# Nanobody mutations at the interface with a DUF1971 protein

The target is a DUF1971 domain-containing protein from Acidimicrobiales.

Target sequence: MDDGTRHGDLPDGLERARTTDEFTASTVPAGLLRTHRIATGVWGRLRVRAGRLRFVWEGDDAPPPVDLGPGDSLVVPPDRPHRVEPDTDVRFVIEFHRPPDPT

Starting nanobody, numbered sequentially like the target: DVQLQESGGGSVQAGGSLTLSCTASGLTNGYYRFGWYRQAPGKERELIATIDRDGTTKYKDSVQGRFIITRDNTGDNTKSTVTLQMNRLKPEDTAVYYCNTVDELTGEETWGQGTRVTVSS

Computed backbone of the complex, before any changes:
């Protein structure tokens, strides 16, 4: 169990489809630094393993940015615009969760 | 920009096989999911097969066991080739087939222009 702050909860009934390789400031894909969203039906959980990362919600009525340190995590619902601002020493991963597919 | 080009469509008699190919370029990471969709005349476009970064496949029941989606895993994160092997084709498989990809990190979706498959009875 991580000892950091957990921002948000995943809905019940999701299964973890994938966890990314670990990103650093030099390996984070550029698309994550620009406004983007997770696809419909898919939920993300961003986990910071080391260093710091600022998570920025975007769009109308967006909540304030969230500063994440080691052990912190944040749930990203589908279709919610956002981007990340990693600090130079960050290491983080993203888990993707989705409902079991009947087909 | 991501670009998709389908090929391999054509005409075949019922019971035959075709192989569709989708070449992708301009990919910016290793977390793209690919899918094949089809649209028969007068019907809505339907998802028939997907393959993710890890090689996990899913199929619509109507093609399960007859169609095989595969993906190259060679090297370069900027390009990929995805194949749909279609076996034991039936007249109801007649449709335009579209390759689609979703960047699973960013939600960005790209569509090919489609390739026509005709299955004669």

All structures and binding effects here are computed predictions rather than lab measurements.

## CDR1 and CDR3

Where the binder has serine in place of Gly30 and aspartate in place of Gly107, its predicted affinity falls below the starting design's. Position 30 makes no steady contact either way. Gly107 shares a backbone hydrogen bond with the target's Arg37, whereas Asp107 forms salt bridges with target Arg18 and Arg98 and lies against Phe96. Those attractive pairings belong to a different pose, so they don't simply add to the original interface. The starting design remains the current lead.

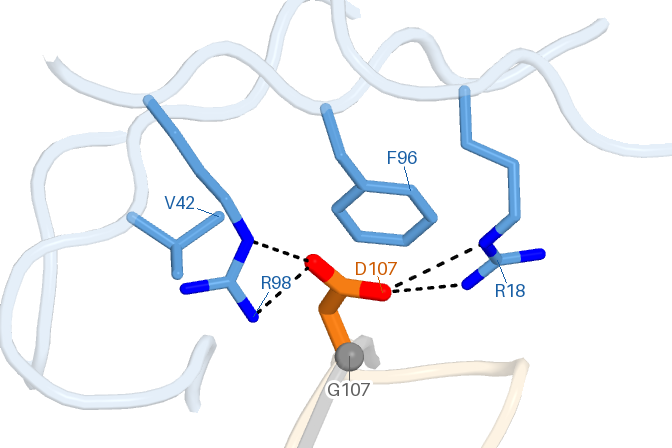
Aspartate in place of Gly107 near target Arg18, Phe96 and Arg98, with the old binder overlaid on the new pose (old side chain gray, new orange, target blue). Throughout, dashed lines are the polar contacts of just the one model drawn; the text follows the consensus of the predictions, so the two can differ.

When proline in place of Thr28 and alanine in place of Gly107 are modeled, the complex is strongly destabilized. Thr28 only grazes the target's Pro29, and Gly107 bonds to its Arg37 backbone. Both mutations restrict backbone freedom, which may explain why no reliable pose emerges.

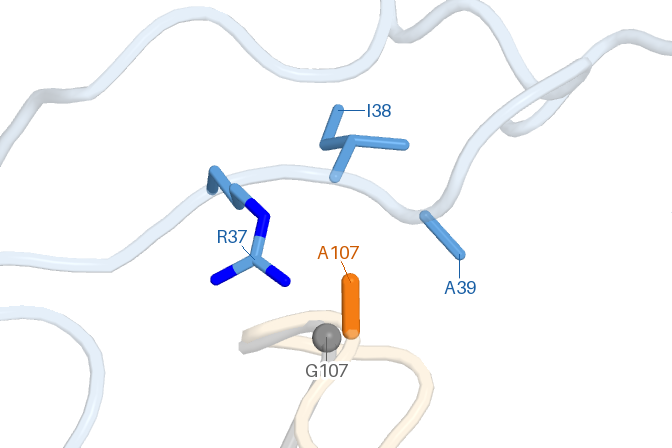
Alanine in place of Gly107, overlaid on the earlier pose near target Arg37, Ile38 and Ala39.

With aspartate in place of Asn29 and tyrosine in place of Thr106, the binder is predicted to bind about as tightly as the current lead. Asp29 has a lighter hold on the target's Pro29. Tyr106 still rests on target Gly31 and His36 but loses threonine's backbone bond to Arg37. Elsewhere, binder Arg33 replaces Lys58 as the salt-bridge partner of target Asp101, and binder Asp54 releases target Arg18. Gains and losses seem to cancel, and neither mutation is kept.

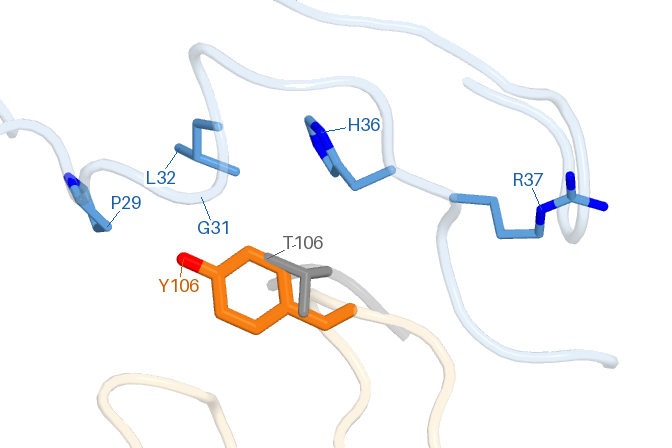
Tyrosine in place of Thr106 beside target Gly31, His36 and Arg37.

## Around the target's Arg18 and His36

Where leucine in place of Asp52 joins alanine in place of Thr106, predicted affinity drops sharply, and the pose becomes uncertain. Leucine cannot reproduce Asp52's salt bridge to the target's Arg18, and alanine offers less surface to its Gly31 and His36. Either loss could be responsible.

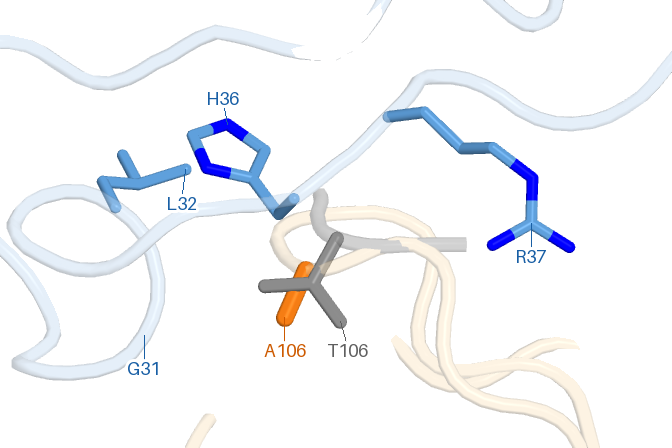
Alanine in place of Thr106, overlaid on the earlier pose near target Gly31, His36 and Arg37.

When valine in place of Tyr31 and alanine in place of Glu104 are modeled, the complex is far less stable, with no trustworthy pose. Tyr31 covers the target's Arg18, Thr20 and Phe23 and hydrogen bonds to its Asp21 backbone, while Glu104 pairs with Arg18. Removing a ring and a charge probably leaves that patch poorly anchored.

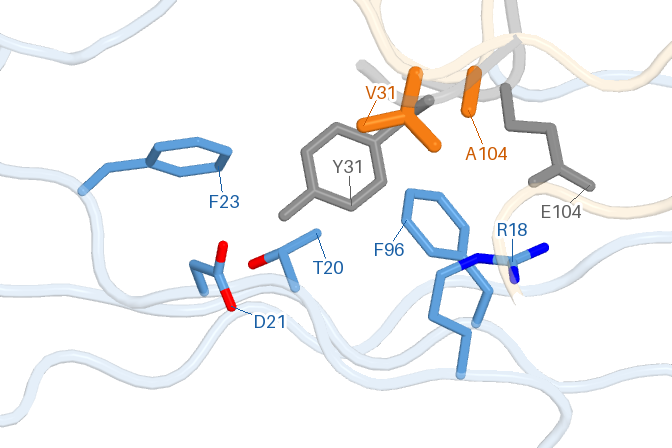
Valine in place of Tyr31 and alanine in place of Glu104, overlaid on the earlier pose near target Arg18, Asp21 and Phe23.

With valine in place of Thr106 and aspartate in place of Gly107, the binder is predicted to bind more tightly. Valine swaps threonine's hydroxyl for a methyl and adds the target's Leu32 to the contacts with Gly31 and His36, plausibly a better nonpolar fit. Asp107 settles against target Ala39, and the backbone bonds to Arg37 disappear. Since Asp107 also occurs in the first, weaker variant, its effect may depend on its partner mutation. This variant becomes the current lead.

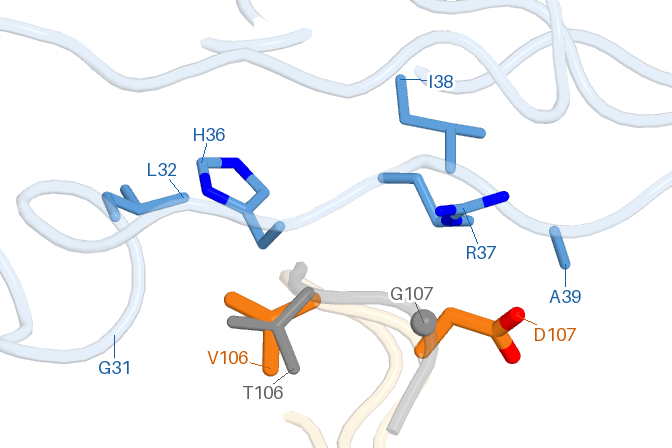
Valine in place of Thr106 and aspartate in place of Gly107 beside target Gly31, Leu32, His36 and Ala39.

Where that lead takes glutamate in place of Arg33 and lysine in place of Glu109, predicted affinity climbs. Neither position steadily touches the target before or after, so contacts don't explain the gain. Net charge is unchanged, though its new distribution might suit the target's arginines. Both mutations carry forward into the current lead.

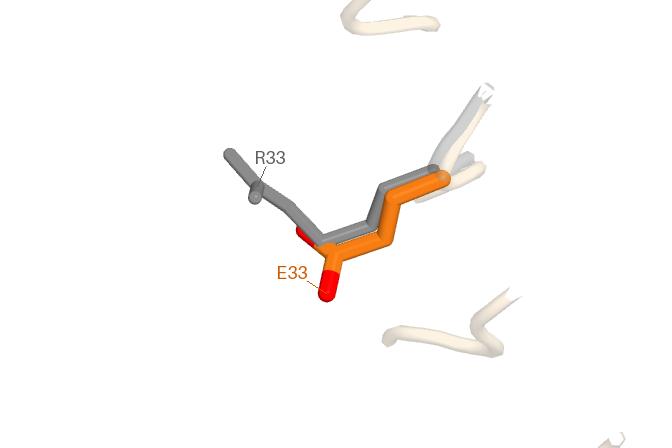
Glutamate in place of Arg33, with no target residue close enough to draw.

When glutamine in place of Asn29 and asparagine in place of Asp54 are modeled, the complex is greatly destabilized and has no dependable pose. Glutamine lengthens the side chain resting on the target's Pro29, and asparagine removes the charge Asp54 presents to its Arg18. Even conservative mutations may be costly here.

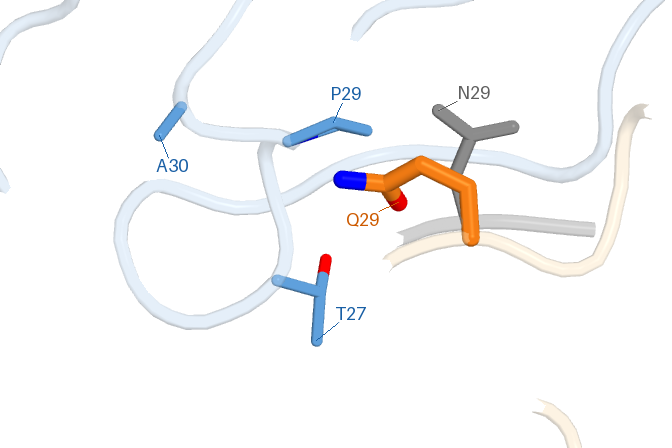
Glutamine in place of Asn29, overlaid on the earlier pose near target Thr27, Pro29 and Ala30.

## The nonpolar patch under CDR3

With phenylalanine in place of Leu105 and arginine in place of Val106, the binder is predicted to bind far less tightly. In the current lead, Leu105 contacts the target's Pro29 and Phe96, and Val106 its Gly31, Leu32 and His36. Extra bulk and a positive charge near target arginines could both upset this fit, but the pose is too uncertain to tell.

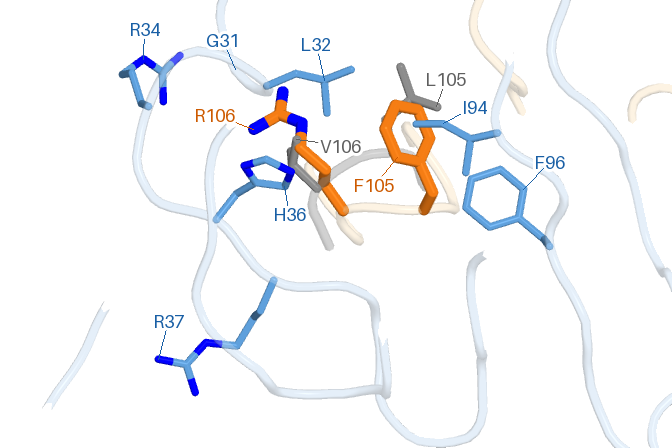
Phenylalanine in place of Leu105 and arginine in place of Val106, with target Leu32, Arg34, His36 and Phe96.

Where the binder has proline in place of Asp52 and isoleucine in place of Leu105, predicted affinity falls steeply, without a convincing pose. Proline gives up the salt bridge to the target's Arg18 and constrains CDR2. Isoleucine matches leucine's size but branches nearer the backbone, which may fit target Pro29 and Phe96 less well.

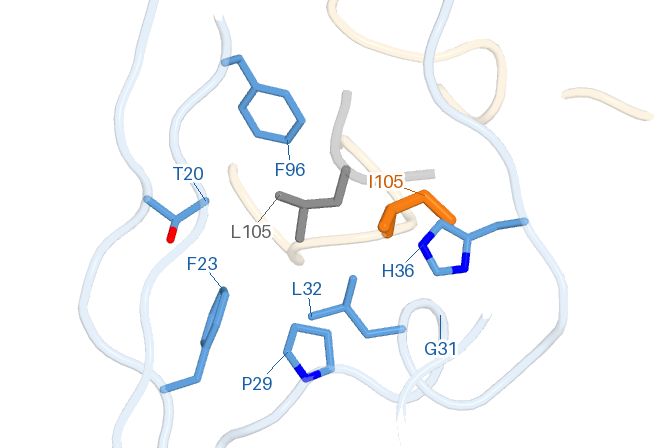
Isoleucine in place of Leu105, with target Phe23, Pro29 and Phe96.

When tyrosine in place of Glu104 and aspartate in place of Val106 are modeled, the complex is badly destabilized and its pose unresolved. In the current lead, Glu104 forms salt bridges with the target's Arg18 and Arg98, which neutral tyrosine cannot do. Aspartate would also put a charge against target Leu32, where shedding water is probably expensive.

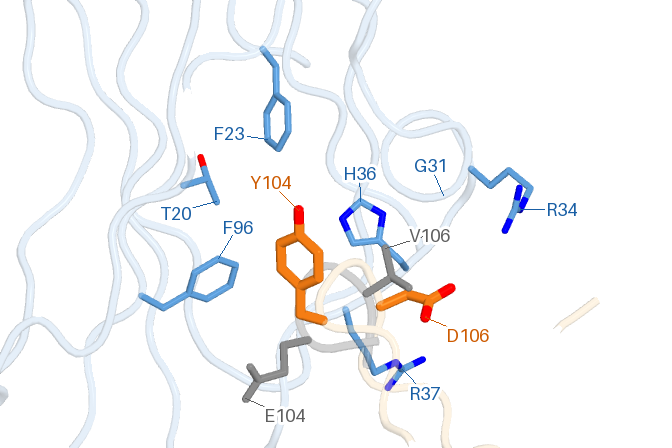
Tyrosine in place of Glu104 and aspartate in place of Val106, overlaid on the earlier pose near target Phe23, His36 and Phe96.

With serine in place of Asn29 and valine in place of Leu105, the binder is predicted to bind much more weakly, and no pose is credible. Both original residues touch the target's Pro29, and Leu105 also reaches its Phe96. The shorter replacements may leave this surface undercovered.

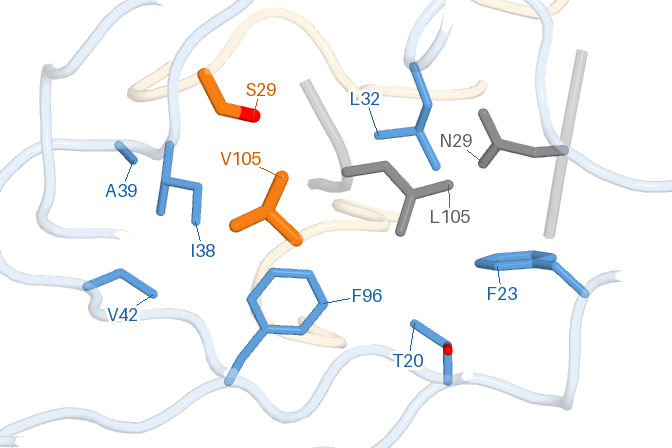
Serine in place of Asn29 and valine in place of Leu105, with target Phe23, Leu32 and Phe96.

Where arginine in place of Tyr31 accompanies phenylalanine in place of Leu105, predicted affinity plunges, again without a reliable pose. Arginine would replace the ring lying on the target's Arg18 with a like charge, and phenylalanine changes the shape presented to its Pro29 and Phe96. Their effects can't be separated.

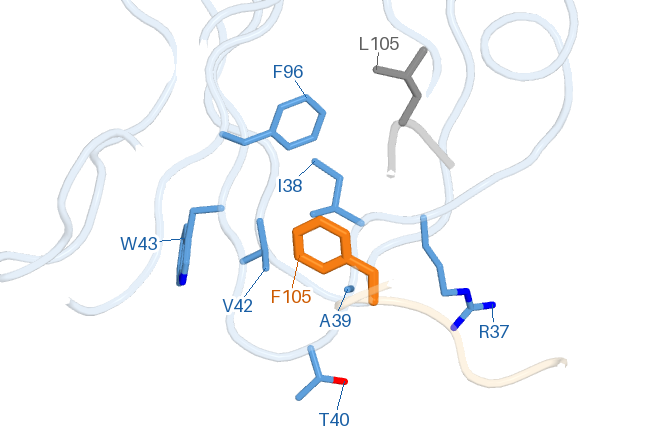
Phenylalanine in place of Leu105, overlaid on the earlier pose near target Ile38, Val42 and Phe96.

## Charged contacts and the neighboring loops

When arginine in place of Tyr31 and isoleucine in place of Asp52 are modeled, the complex is strongly destabilized. The pose shifts, and Arg31 touches the target's Pro29 instead of its Arg18, Thr20, Asp21 and Phe23. Ile52 makes no steady contact where aspartate paired with Arg18. Binder Val106 picks up target Arg37 and Ile38, apparently too little compensation.

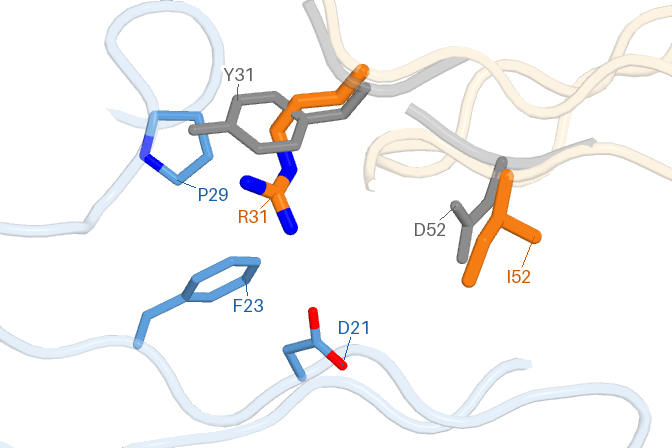
Arginine in place of Tyr31 and isoleucine in place of Asp52 near target Asp21, Phe23 and Pro29, with the old binder overlaid on the new pose.

With isoleucine in place of Val106 and glycine in place of Asp107, the binder is predicted to bind far less tightly. Ile106 keeps the target's Gly31 and His36 but misses Leu32, while Gly107 trades target Ala39 for the original backbone bond to Arg37. Binder Glu33 even gains a salt bridge with target Arg98. The Leu32 and Ala39 contacts may be worth more, although these modest changes hardly explain so large a drop.

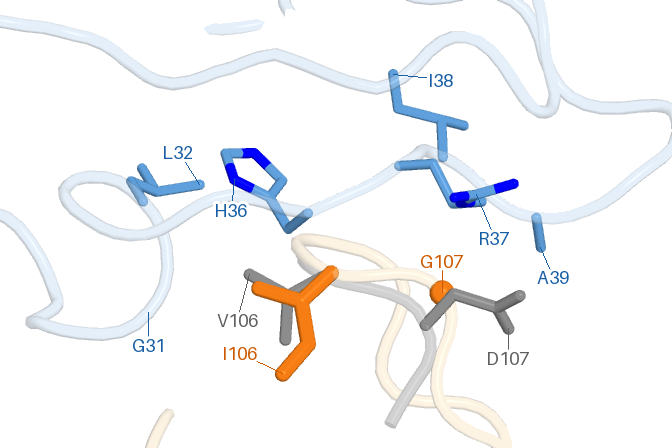
Isoleucine in place of Val106 and glycine in place of Asp107 beside target Leu32, His36, Arg37 and Ala39.

Where the binder has arginine in place of Lys58 and aspartate in place of Glu104, predicted affinity drops heavily, and the pose is doubtful. Lys58 pairs with the target's Asp101, and Glu104 with its Arg18 and Arg98. Both charges are preserved, so reach and geometry probably matter at one or both positions.

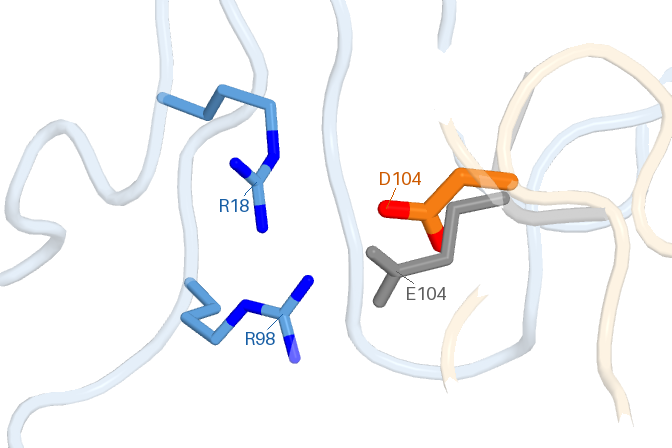
Aspartate in place of Glu104, overlaid on the earlier pose near target Arg18 and Arg98.

When serine in place of Thr28 and phenylalanine in place of Leu105 are modeled, the complex is severely destabilized, with no clear pose. Thr28 merely brushes the target's Pro29, whereas Leu105 sits against Pro29 and Phe96. Phe105 has now fared badly with three different partner mutations, making it the likelier cause, though it is never tested alone.

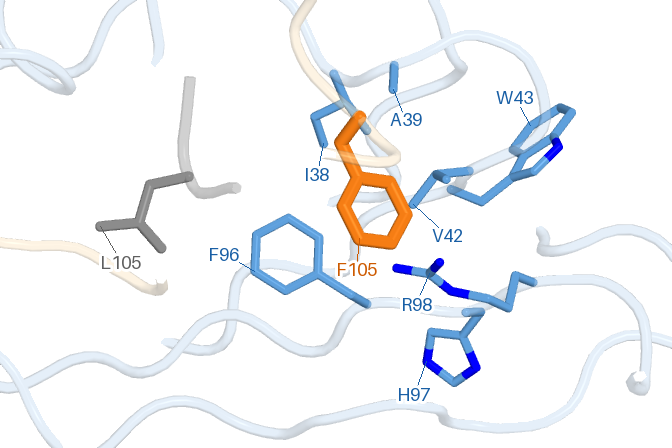
Phenylalanine in place of Leu105, overlaid on the earlier pose near target Ile38, Val42 and Phe96.

With phenylalanine in place of Asn29 and threonine in place of Val106, the binder is predicted to bind much less tightly. In a different pose, Phe29 contacts the target's Gly31 and Arg34 rather than Pro29. Thr106 leaves target Gly31, Leu32 and His36 for a backbone bond with Ala39. The new ring may compete for CDR3's surface, or the hydroxyl may weaken CDR3's hold on it.

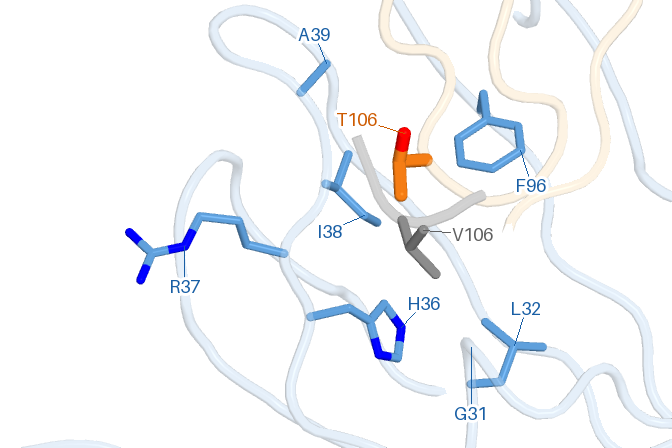
Threonine in place of Val106, with target Gly31, Leu32, His36 and Ala39.

## What this target wants from a binder

The best design overall carries Glu33, Val106, Asp107 and Lys109. It is predicted to bind far better than the starting nanobody, with moderate confidence in the modeled interface.

Final sequence: DVQLQESGGGSVQAGGSLTLSCTASGLTNGYYEFGWYRQAPGKERELIATIDRDGTTKYKDSVQGRFIITRDNTGDNTKSTVTLQMNRLKPEDTAVYYCNTVDELVDEKTWGQGTRVTVSS

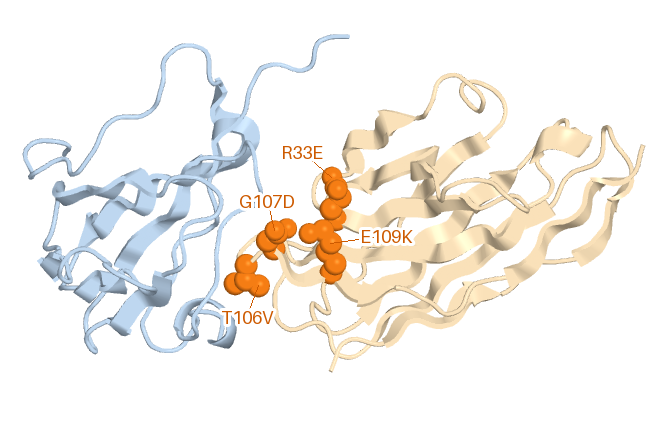
The final complex, with the target pale blue, the binder pale orange and side chains that differ from the start as orange spheres.

The predictions favor acidic side chains facing the target's arginines: binder Asp52, Asp54 and Glu104 at Arg18, Glu104 also at Arg98, and Glu108 at Arg34. Binder Lys58 supplies the opposite charge for target Asp101. Tyr31 gives the binder a ring to cover target Arg18, Thr20 and Phe23, plus hydrogen bonding to Asp21.

On the nonpolar side, they favor the binder's Leu105 against target Pro29 and Phe96, with Asn29 also on Pro29. Val106 on target Gly31, Leu32 and His36 is favored together with Asp107 at target Ala39. Glu33 and Lys109 help as a pair without direct contact.

Every mutation comes paired with another, so individual preferences remain inferences. Still, the predictions argue against removing the acids around target Arg18, replacing binder Tyr31, reshaping Leu105 or putting a charge at position 106. They also discourage trading the established fit for new salt bridges in another pose.